The surface we are covering is a mostly helical patch on DUF4303, a protein from Planctomycetia, though our sequence may be only one domain of it. Arginines and acidic residues lie across this patch, along with a histidine and two tryptophans. Against it sits a 76-residue minibinder, which makes contact through its second and third helices.

Here is the target: MTRSDFATTLRAAVVEAMRRFREYSPAESPYALAVILGQCGNYLGHAIASEEGLRRVAAGYAAKGYRYQCEEWEQIDQLERLATWLRWSNPDDGWRYGDFPDSSGVVAALAELVGTGEFGEDANHLEEFATIVLADLHSDPDWQCLTRGHRVYVGVTHGSDPRNFLRTASRANTHDVARDLWGEYWQGDELRNRILSPYRKR

And here is our starting binder: MDDLLDDFDREELIEAAEEYFDEFEKESNAKNYRDLFEVMFDVFDAVKEKYPGVSSSQIYDAVFDVYFERLDELEQ

The two are predicted to dock like this:
């Protein structure tokens, strides 16, 4: 069954992407993995977010003059406030994008699945299936080992809008994990009104 | 600050969220998790408008609980 072949192959490819991330960036703490899925199944890749990647982006924003509004006497960690704001605001800013290698077979398995016409032209149905496949990662022993000690959210997206990832992640993670993700999103969103831009402030 | 309204007003927030979910699910003909998630944003906005003095954190907590309850029912 092409669905079963794609599901098995996608899961293995995602596990391998995390394995390579842990091997190549052993000092980094992953907190999210997105499968990047083109609307017609014309692209399949991944992106991995890490706490260190997030803080590198936050430092870049600080260097441009962005800051969290606070009183002079408050002991506020500016980098951490910017990181909280940016965590779920725009995945293009800090996520490490990658392709799945040809040896994984997942791109070929996707092409075969799309070729059945089973999903038609409705990209939402393919995204929904991929989301359900990612939900099974939480019971995969290799995934558990690779993510031990880290809360790693998983989801499917096709753009830079954080709502896309949040939507699929609400289904691809356990309820407790998805609740934590949602809380992190709103924490960052509430800070947005206290972020001073070097252009808007002036 | 959460302690002022959290425990007392949570049931009221849940009831409001349930009423808005009933209205907006019907309007959108929600069929799956992605439809229901979009409804959830509309419900959040409506509850926030009804209770503008309540923090987004308290409102999201109630709305998200209703979302999960509705998601479980939808996927049965």
């Amino acid at each position: 069954m092409t669905r079963s072949d794609f599901a098995t192959t996608l899961r293995a490819a995602v596990v391998e992407a995390m394995r390579r991330f842990r091997e190549y960036s052993p000092a980094e703490s992953p907190y999210a993995l997105a499968v990047i899925l083109g609307q017609c199944g014309n692209y399949l890749g991944h992106a991995i977010a890490s706490e260190e990647g997030l803080r590198r982006v936050a430092a870049g924003y600080a260097a441009k003059g962005y800051r969290y509004q606070c009183e002079e006497w408050e002991q506020i960690d500016q980098l951490e406030r910017l990181a909280t704001w940016l965590r779920w605001s725009n995945p293009d800013d800090g996520w490490r994008y990658g392709d799945f290698p040809d040896s994984s077979g997942v791109v070929a398995a996707l092409a075969e699945l799309v070729g059945t016409g089973e999903f038609g032209e409705d990209a939402n149905h393919l995204e929904e299936f991929a989301t359900i496949v990612l939900a099974d990662l939480h019971s995969d022993p290799d995934w558990q080992c690779l993510t031990r000690g880290h809360r790693v959210y998983v989801g499917v997206t096709h753009g830079s809008d954080p709502r896309n990832f949040l939507r699929t992640a609400s289904r691809a993670n356990t309820h407790d994990v998805a609740r934590d993700l949602w809380g992190e999103y709103w924490q960052g969103d509430e800070l947005r009104n206290r972020i001073l831009s070097p252009y808007r402030k002036r | 600050m959460d302690d002022l309204l959290d425990d007392f007003d949570r049931e009221e927030l849940i009831e409001a969220a349930e009423e808005y979910f009933d209205e907006f699910e019907k309007e959108s003909n929600a069929k799956n998790y992605r439809d229901l998630f979009e409804v959830m944003f509309d419900v959040f906005d409506a509850v926030k408008e009804k209770y503008p003095g309540v923090s987004s954190s308290q409102i999201y907590d109630a709305v998200f609980d209703v979302y999960f309850e509705r998601l479980d029912e939808l996927e049965q």

Every structure and binding outcome here is computed rather than measured. Each trial makes one edit to the best binder so far, which we call the baseline.

## Trial 1: Phe37Tyr

We begin on the binder's second helix, where Phe37 rests against the target's Leu166, Arg167 and Trp182. Where Phe37Tyr is made, predicted affinity slips. The variant cannot be placed reliably, so we can only infer that a hydroxyl is unwelcome in this largely nonpolar spot. We keep Phe37.

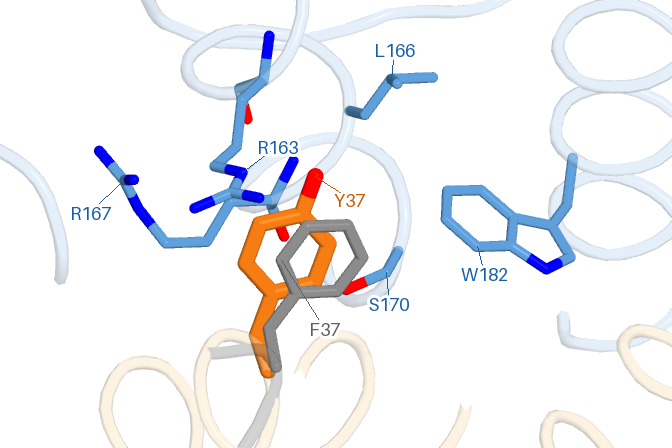
Phe37Tyr is laid onto the earlier pose, with the old side chain gray, the new one orange, and target residues including Leu166, Arg167 and Trp182 blue. The close-ups each come from a single predicted structure, whose polar contacts are dashed; a bond that most other predictions lack is treated as absent in the text.

## Trial 2: Phe41Tyr

One turn along, the binder's Phe41 lies against the target's Arg163 and Trp182. Our model suggests that Phe41Tyr has little effect on recognition of the target. Tyrosine keeps both contacts, so there seems to be room for a hydroxyl but no reward for it. Phe41 stays.

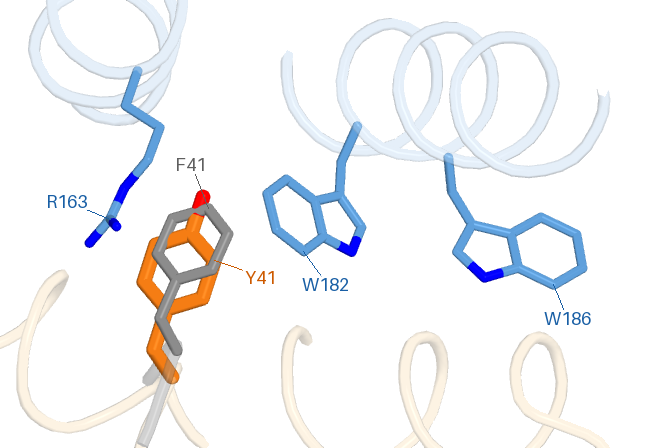
Phe41Tyr is shown with the target's Arg163, Trp182 and Trp186.

## Trial 3: Tyr67Gln

On the binder's third helix, Tyr67 touches the target's Ser170 and hydrogen-bonds to it. We evaluate Tyr67Gln, and this binder is predicted to bind more weakly than the baseline. We get no dependable structure, but glutamine may lack the ring's reach and packing surface. We keep the tyrosine.

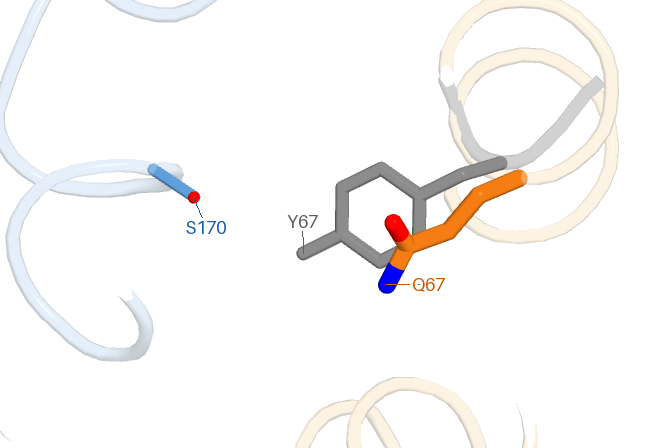
Tyr67Gln appears beside the target's Ser170.

## Trial 4: Asp61Tyr

The binder's Asp61 forms a salt bridge with the target's Arg179. The model says Asp61Tyr greatly strengthens the interface. Tyrosine lies against the target's Arg179 and Gly183, and since glycine has no side chain, a larger neighbor can settle close to the helix there. That packing probably outweighs the lost salt bridge.

Elsewhere, the binder's Arg34 pairs with the target's Glu128, and the backbone of the binder's Tyr60 hydrogen-bonds to the target's Trp182. Asp61Tyr joins the baseline.

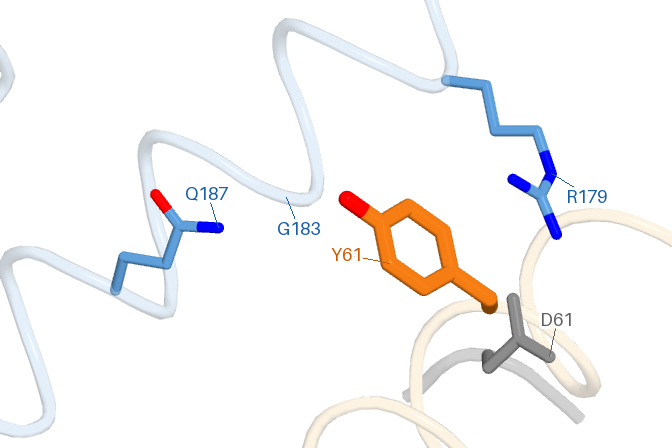
Asp61Tyr is shown with the target's Arg179, Gly183 and Gln187.

## Trial 5: Tyr33Glu

The binder's Tyr33 nestles among the target's Glu128, Arg167 and Arg171. For the Tyr33Glu variant, predicted binding is worse. Glutamate retains only the Arg167 contact, and the binder's Arg34 loses its salt bridge to the target's Glu128. Nearby arginines might seem to invite an acid, but lost packing and the neighboring glutamate apparently count for more. Tyr33 stays.

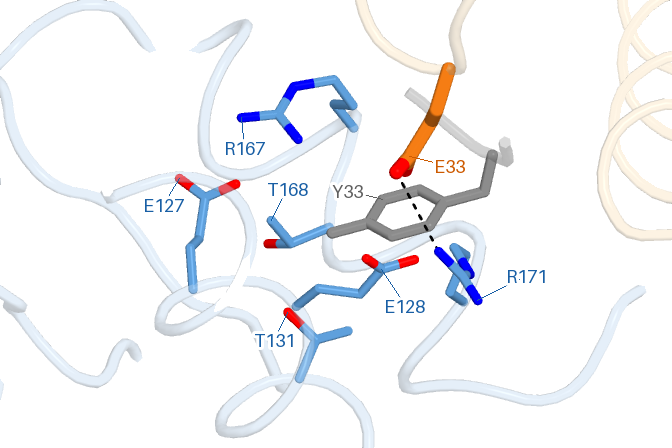
Tyr33Glu appears among target residues including Glu128, Arg167 and Arg171.

## Trial 6: Asp65Ser

The binder's Asp65 hydrogen-bonds to the target's His175 and forms a salt bridge with its Arg179. On this prediction, Asp65Ser would make binding much weaker. No trustworthy pose emerges, but serine is short and neutral, so losing the charge pair is a plausible cause. We keep Asp65.

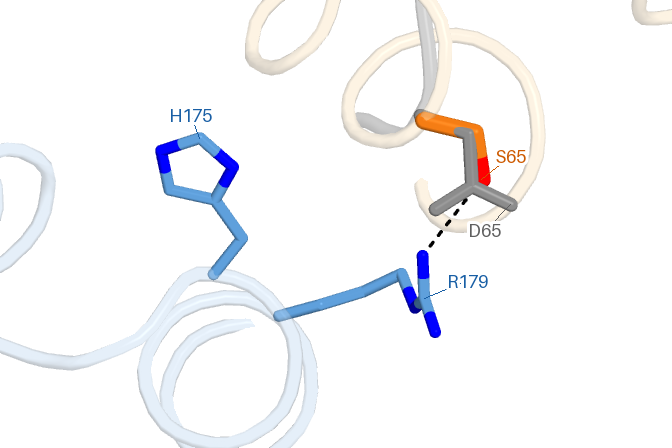
Asp65Ser is drawn with the target's His175 and Arg179.

## Trial 7: Leu71Ala

The binder's Leu71 only grazes the target's Ser170 and Arg171. Where Leu71Ala is made, computed affinity falls sharply. The variant has no reliable placement, and such light contacts do not explain the loss. Perhaps leucine supports the binder's own fold. It stays in the baseline.

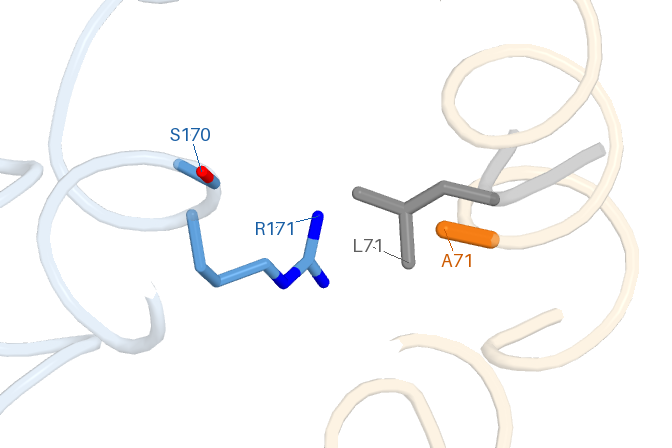
Leu71Ala is shown near the target's Ser170 and Arg171.

## Trial 8: Tyr60Ala

The binder's Tyr60 covers the target's Trp182, Gly183 and Trp186, with a backbone hydrogen bond to Trp182. Our model suggests that Tyr60Ala enhances recognition of the target. Alanine keeps that hydrogen bond and still touches Trp186.

The binder's Ser56 now reaches the target's Trp186 and Glu190, and the binder's Tyr61 hydrogen-bonds to the target's Asp180, although the binder's Arg34 and Glu38 give up salt bridges. Removing the bulky ring may let this end of the helix sit closer. We carry Tyr60Ala forward.

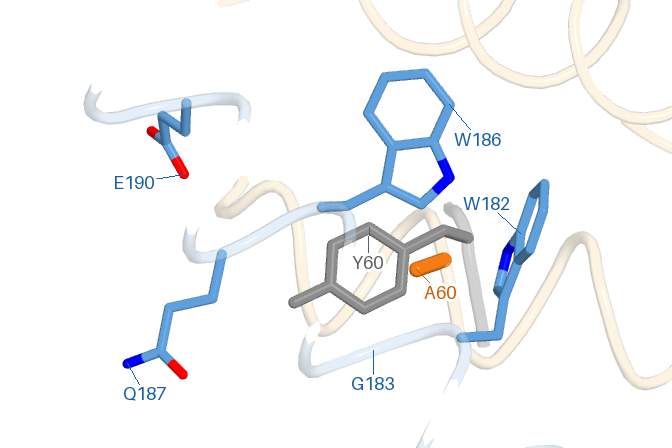
Tyr60Ala appears with target residues including Trp182, Gly183, Trp186 and Glu190.

## Trial 9: Ser56Arg

The binder's Ser56 touches the target's Trp186 and Glu190, hydrogen-bonding to the latter. We evaluate Ser56Arg, and this binder is expected to bind more weakly than the baseline. Arginine touches Glu190 without forming a salt bridge, and both the hydrogen bond and the Trp186 contact disappear. The charge looks suitable, but the side chain is probably too long. Ser56 stays.

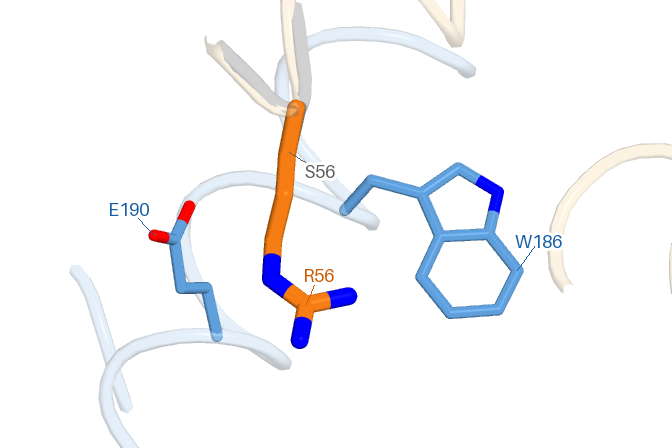
Ser56Arg is drawn beside the target's Trp186 and Glu190.

## Trial 10: Tyr61Lys

The binder's Tyr61 lies on the target's Arg179 and Gly183 and hydrogen-bonds to its Asp180. The model says Tyr61Lys leaves the interface about as strong as before. Lysine covers the same residues and forms a salt bridge with Asp180. This suggests that the earlier gain comes from reach, or from removing an acid near Asp180, and needs no ring. The baseline keeps Tyr61.

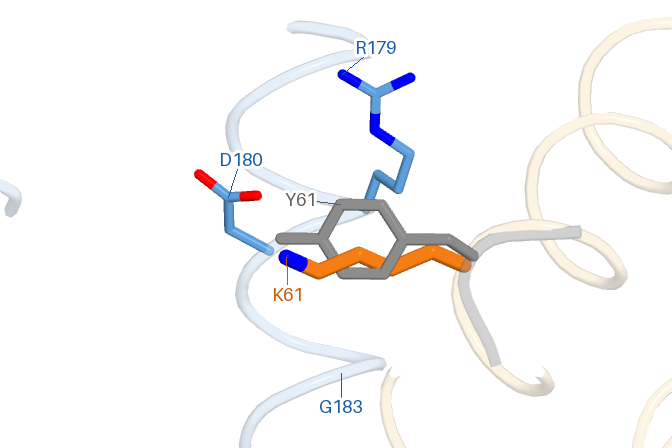
Tyr61Lys is shown with the target's Arg179, Asp180 and Gly183.

## Trial 11: Tyr33Gln

We return to the binder's Tyr33, still set against the target's Glu128, Arg167 and Arg171. For the Tyr33Gln variant, modelled binding is essentially no different. Glutamine touches Arg171 and hydrogen-bonds to the target's Ser170 and the backbone of Arg167. Those polar contacts appear to make up for the ring. With no clear gain, we keep Tyr33.

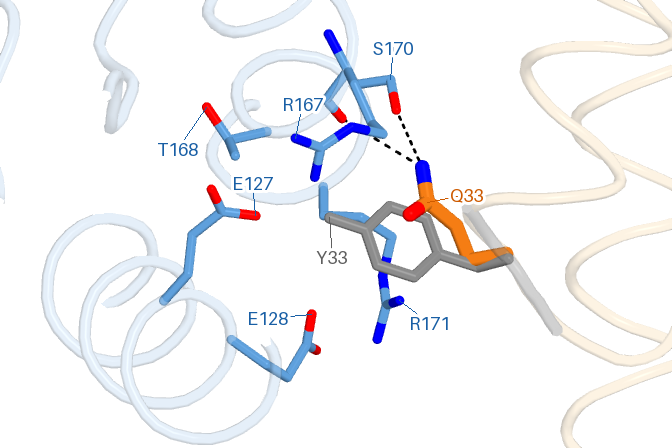
Tyr33Gln appears among target residues including Arg167, Ser170 and Arg171.

## Trial 12: Ser56His

Back at the binder's Ser56, the target partners are Trp186 and Glu190. On this prediction, Ser56His would make binding weaker. Like arginine, histidine touches Glu190 but loses the hydrogen bond and the tryptophan contact. Two different larger residues behave alike, which suggests a tight space suited to a small hydroxyl. Serine remains.

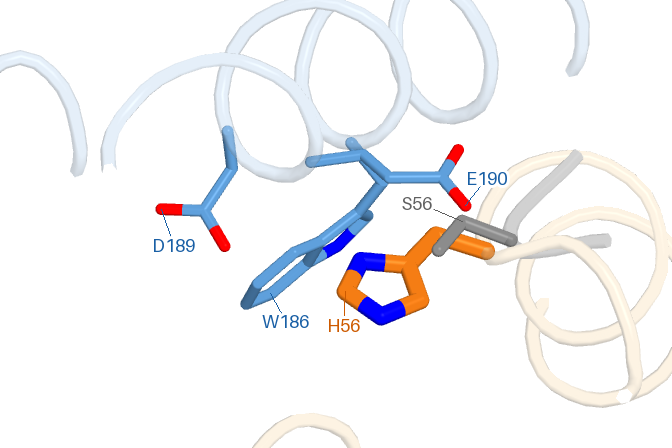
Ser56His is drawn with the target's Trp186, Asp189 and Glu190.

## Trial 13: Arg34Glu

The binder's Arg34 hydrogen-bonds to the target's Asn124 and pairs with its Glu127, while lying against the like-charged Arg167. Where Arg34Glu is made, predicted affinity drops steeply. Glutamate still touches Arg167 but forms no salt bridge with it, and the other contacts vanish. The likely lesson is that this position answers to the target's acidic Glu127 and Glu128. We keep Arg34.

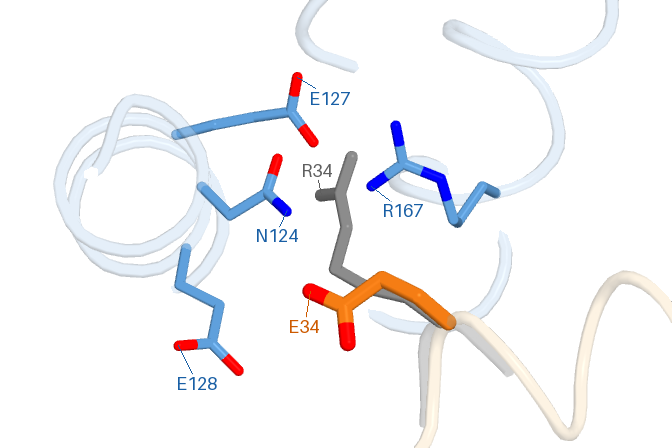
Arg34Glu is shown with the target's Asn124, Glu127, Glu128 and Arg167.

## Trial 14: Phe64Ser

The binder's Phe64 spreads across the target's Ser170, His175, Ala178, Arg179 and Trp182. Our model suggests that Phe64Ser hinders recognition of the target. Serine reaches only Arg179 and Trp182, and the binder's Asp65 loses its hydrogen bond to His175. A small polar residue presumably leaves this hollow underfilled. Phe64 stays.

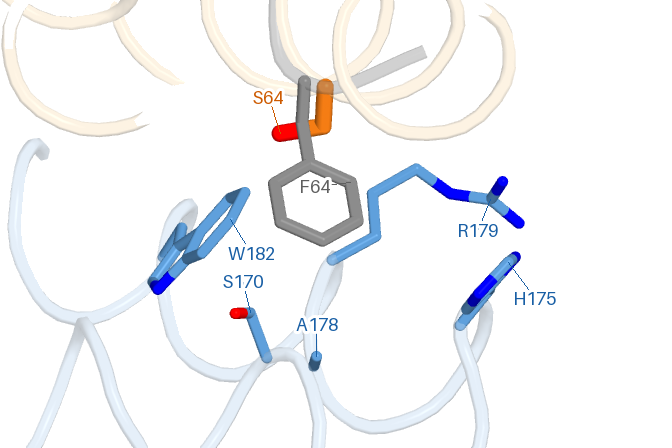
Phe64Ser appears with the target's Ser170, His175, Ala178, Arg179 and Trp182.

## Trial 15: Tyr33Glu

Now Tyr33Glu is made on a baseline containing Ala60, again replacing a ring that touches the target's Glu128, Arg167 and Arg171. On evaluation, this binder is predicted to bind more weakly than the baseline. This time glutamate forms a salt bridge with Arg167, but it also sits near the negative Glu128, and the binder's Tyr67 lets go of the target's Ser170. Since glutamine is tolerated, charge is the likely problem. We keep Tyr33.

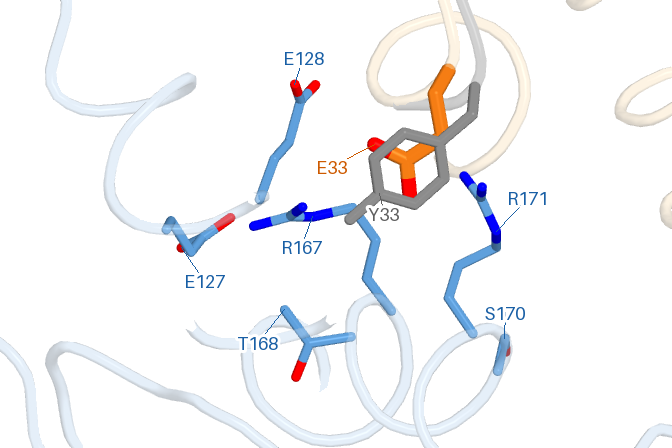
Tyr33Glu is drawn with target residues including Glu128, Arg167 and Ser170.

## Trial 16: Phe68Glu

The binder's Phe68 leans on the target's His175. The model says Phe68Glu strengthens the interface by a wide margin. Glutamate keeps that contact and adds a hydrogen bond to the histidine, while the binder's Asp65 gives up its own. The binder's Glu38 also regains a salt bridge with the target's Arg167. A hydrogen-bond acceptor apparently suits this histidine better than a nonpolar ring does. Phe68Glu enters the baseline.

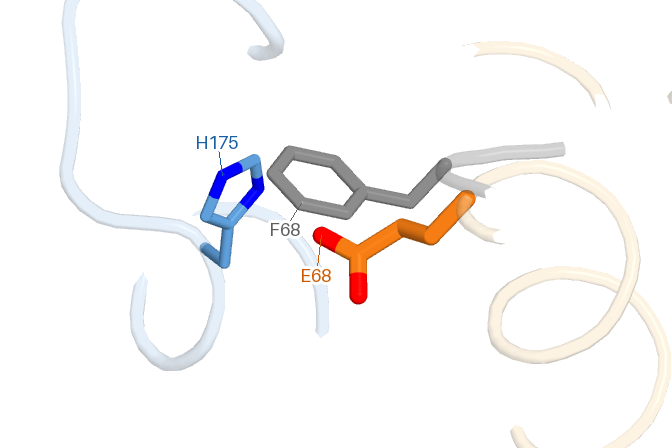
Phe68Glu is shown beside the target's His175.

## Trial 17: Asp65Glu

The binder's Asp65 now rests against the target's Arg179 in a salt bridge. For the Asp65Glu variant, computed binding is worse. Glutamate has the same charge and just one more methylene, yet makes no lasting contact with the target. Taken with the serine result, this suggests that both charge and length matter. Asp65 stays.

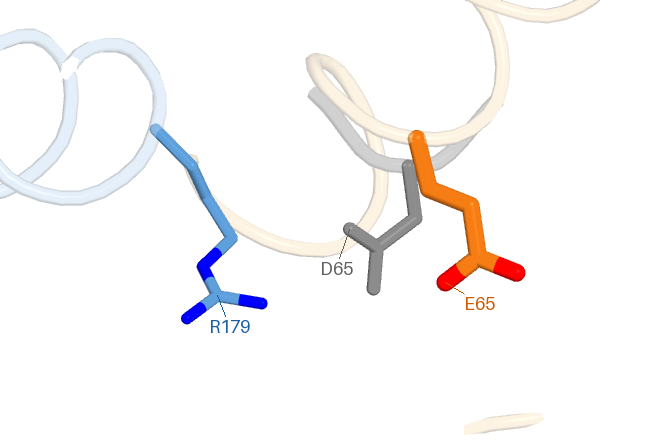
Asp65Glu appears beside the target's Arg179.

## What this target wants

Our best design carries Tyr60Ala/Asp61Tyr/Phe68Glu and is predicted to bind far better than the starting binder.

Here is its sequence: MDDLLDDFDREELIEAAEEYFDEFEKESNAKNYRDLFEVMFDVFDAVKEKYPGVSSSQIAYAVFDVYEERLDELEQ

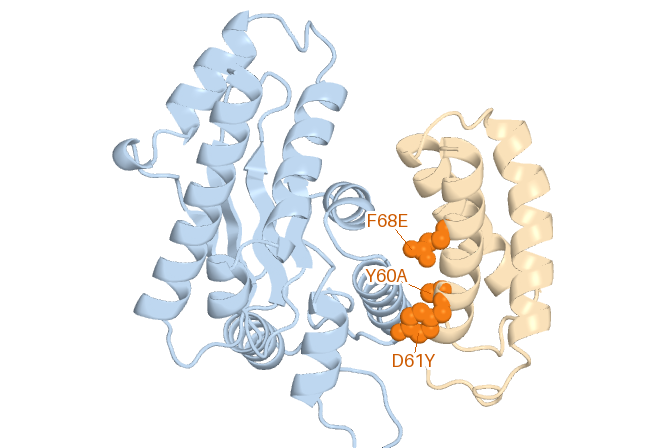
The final complex shows the target in pale blue and the binder in pale orange, with the Tyr60Ala/Asp61Tyr/Phe68Glu side chains as orange spheres.

The predictions favor a nonpolar center, with the binder's Phe37, Phe41 and Phe64 gathered around the target's Trp182. Toward the target's Trp186 and Glu190, they favor small binder residues, alanine at 60 and serine at 56. Binder position 61 does well with a side chain long enough to lie across the target's Arg179 and Gly183, either tyrosine or lysine.

Around that center, they favor well-placed polar partners: the binder's Arg34 for the target's Glu127 and Glu128, Asp65 for the target's Arg179, and Glu68 for the target's His175. Binder position 33 accepts neutral tyrosine or glutamine. The binder's Tyr67 and Leu71 also appear worth keeping, although neither is a clear contact in the final model.

In the binder, the predictions advise against acids at 33, 34 and 61, a hydroxyl on the ring at 37, bulk at 56 and 60, trimming 64 or 71, and swapping the aspartate at 65 for serine or even glutamate. An opposite charge nearby is not enough on this surface, because the side chain also has to fit the space and suit its other neighbors.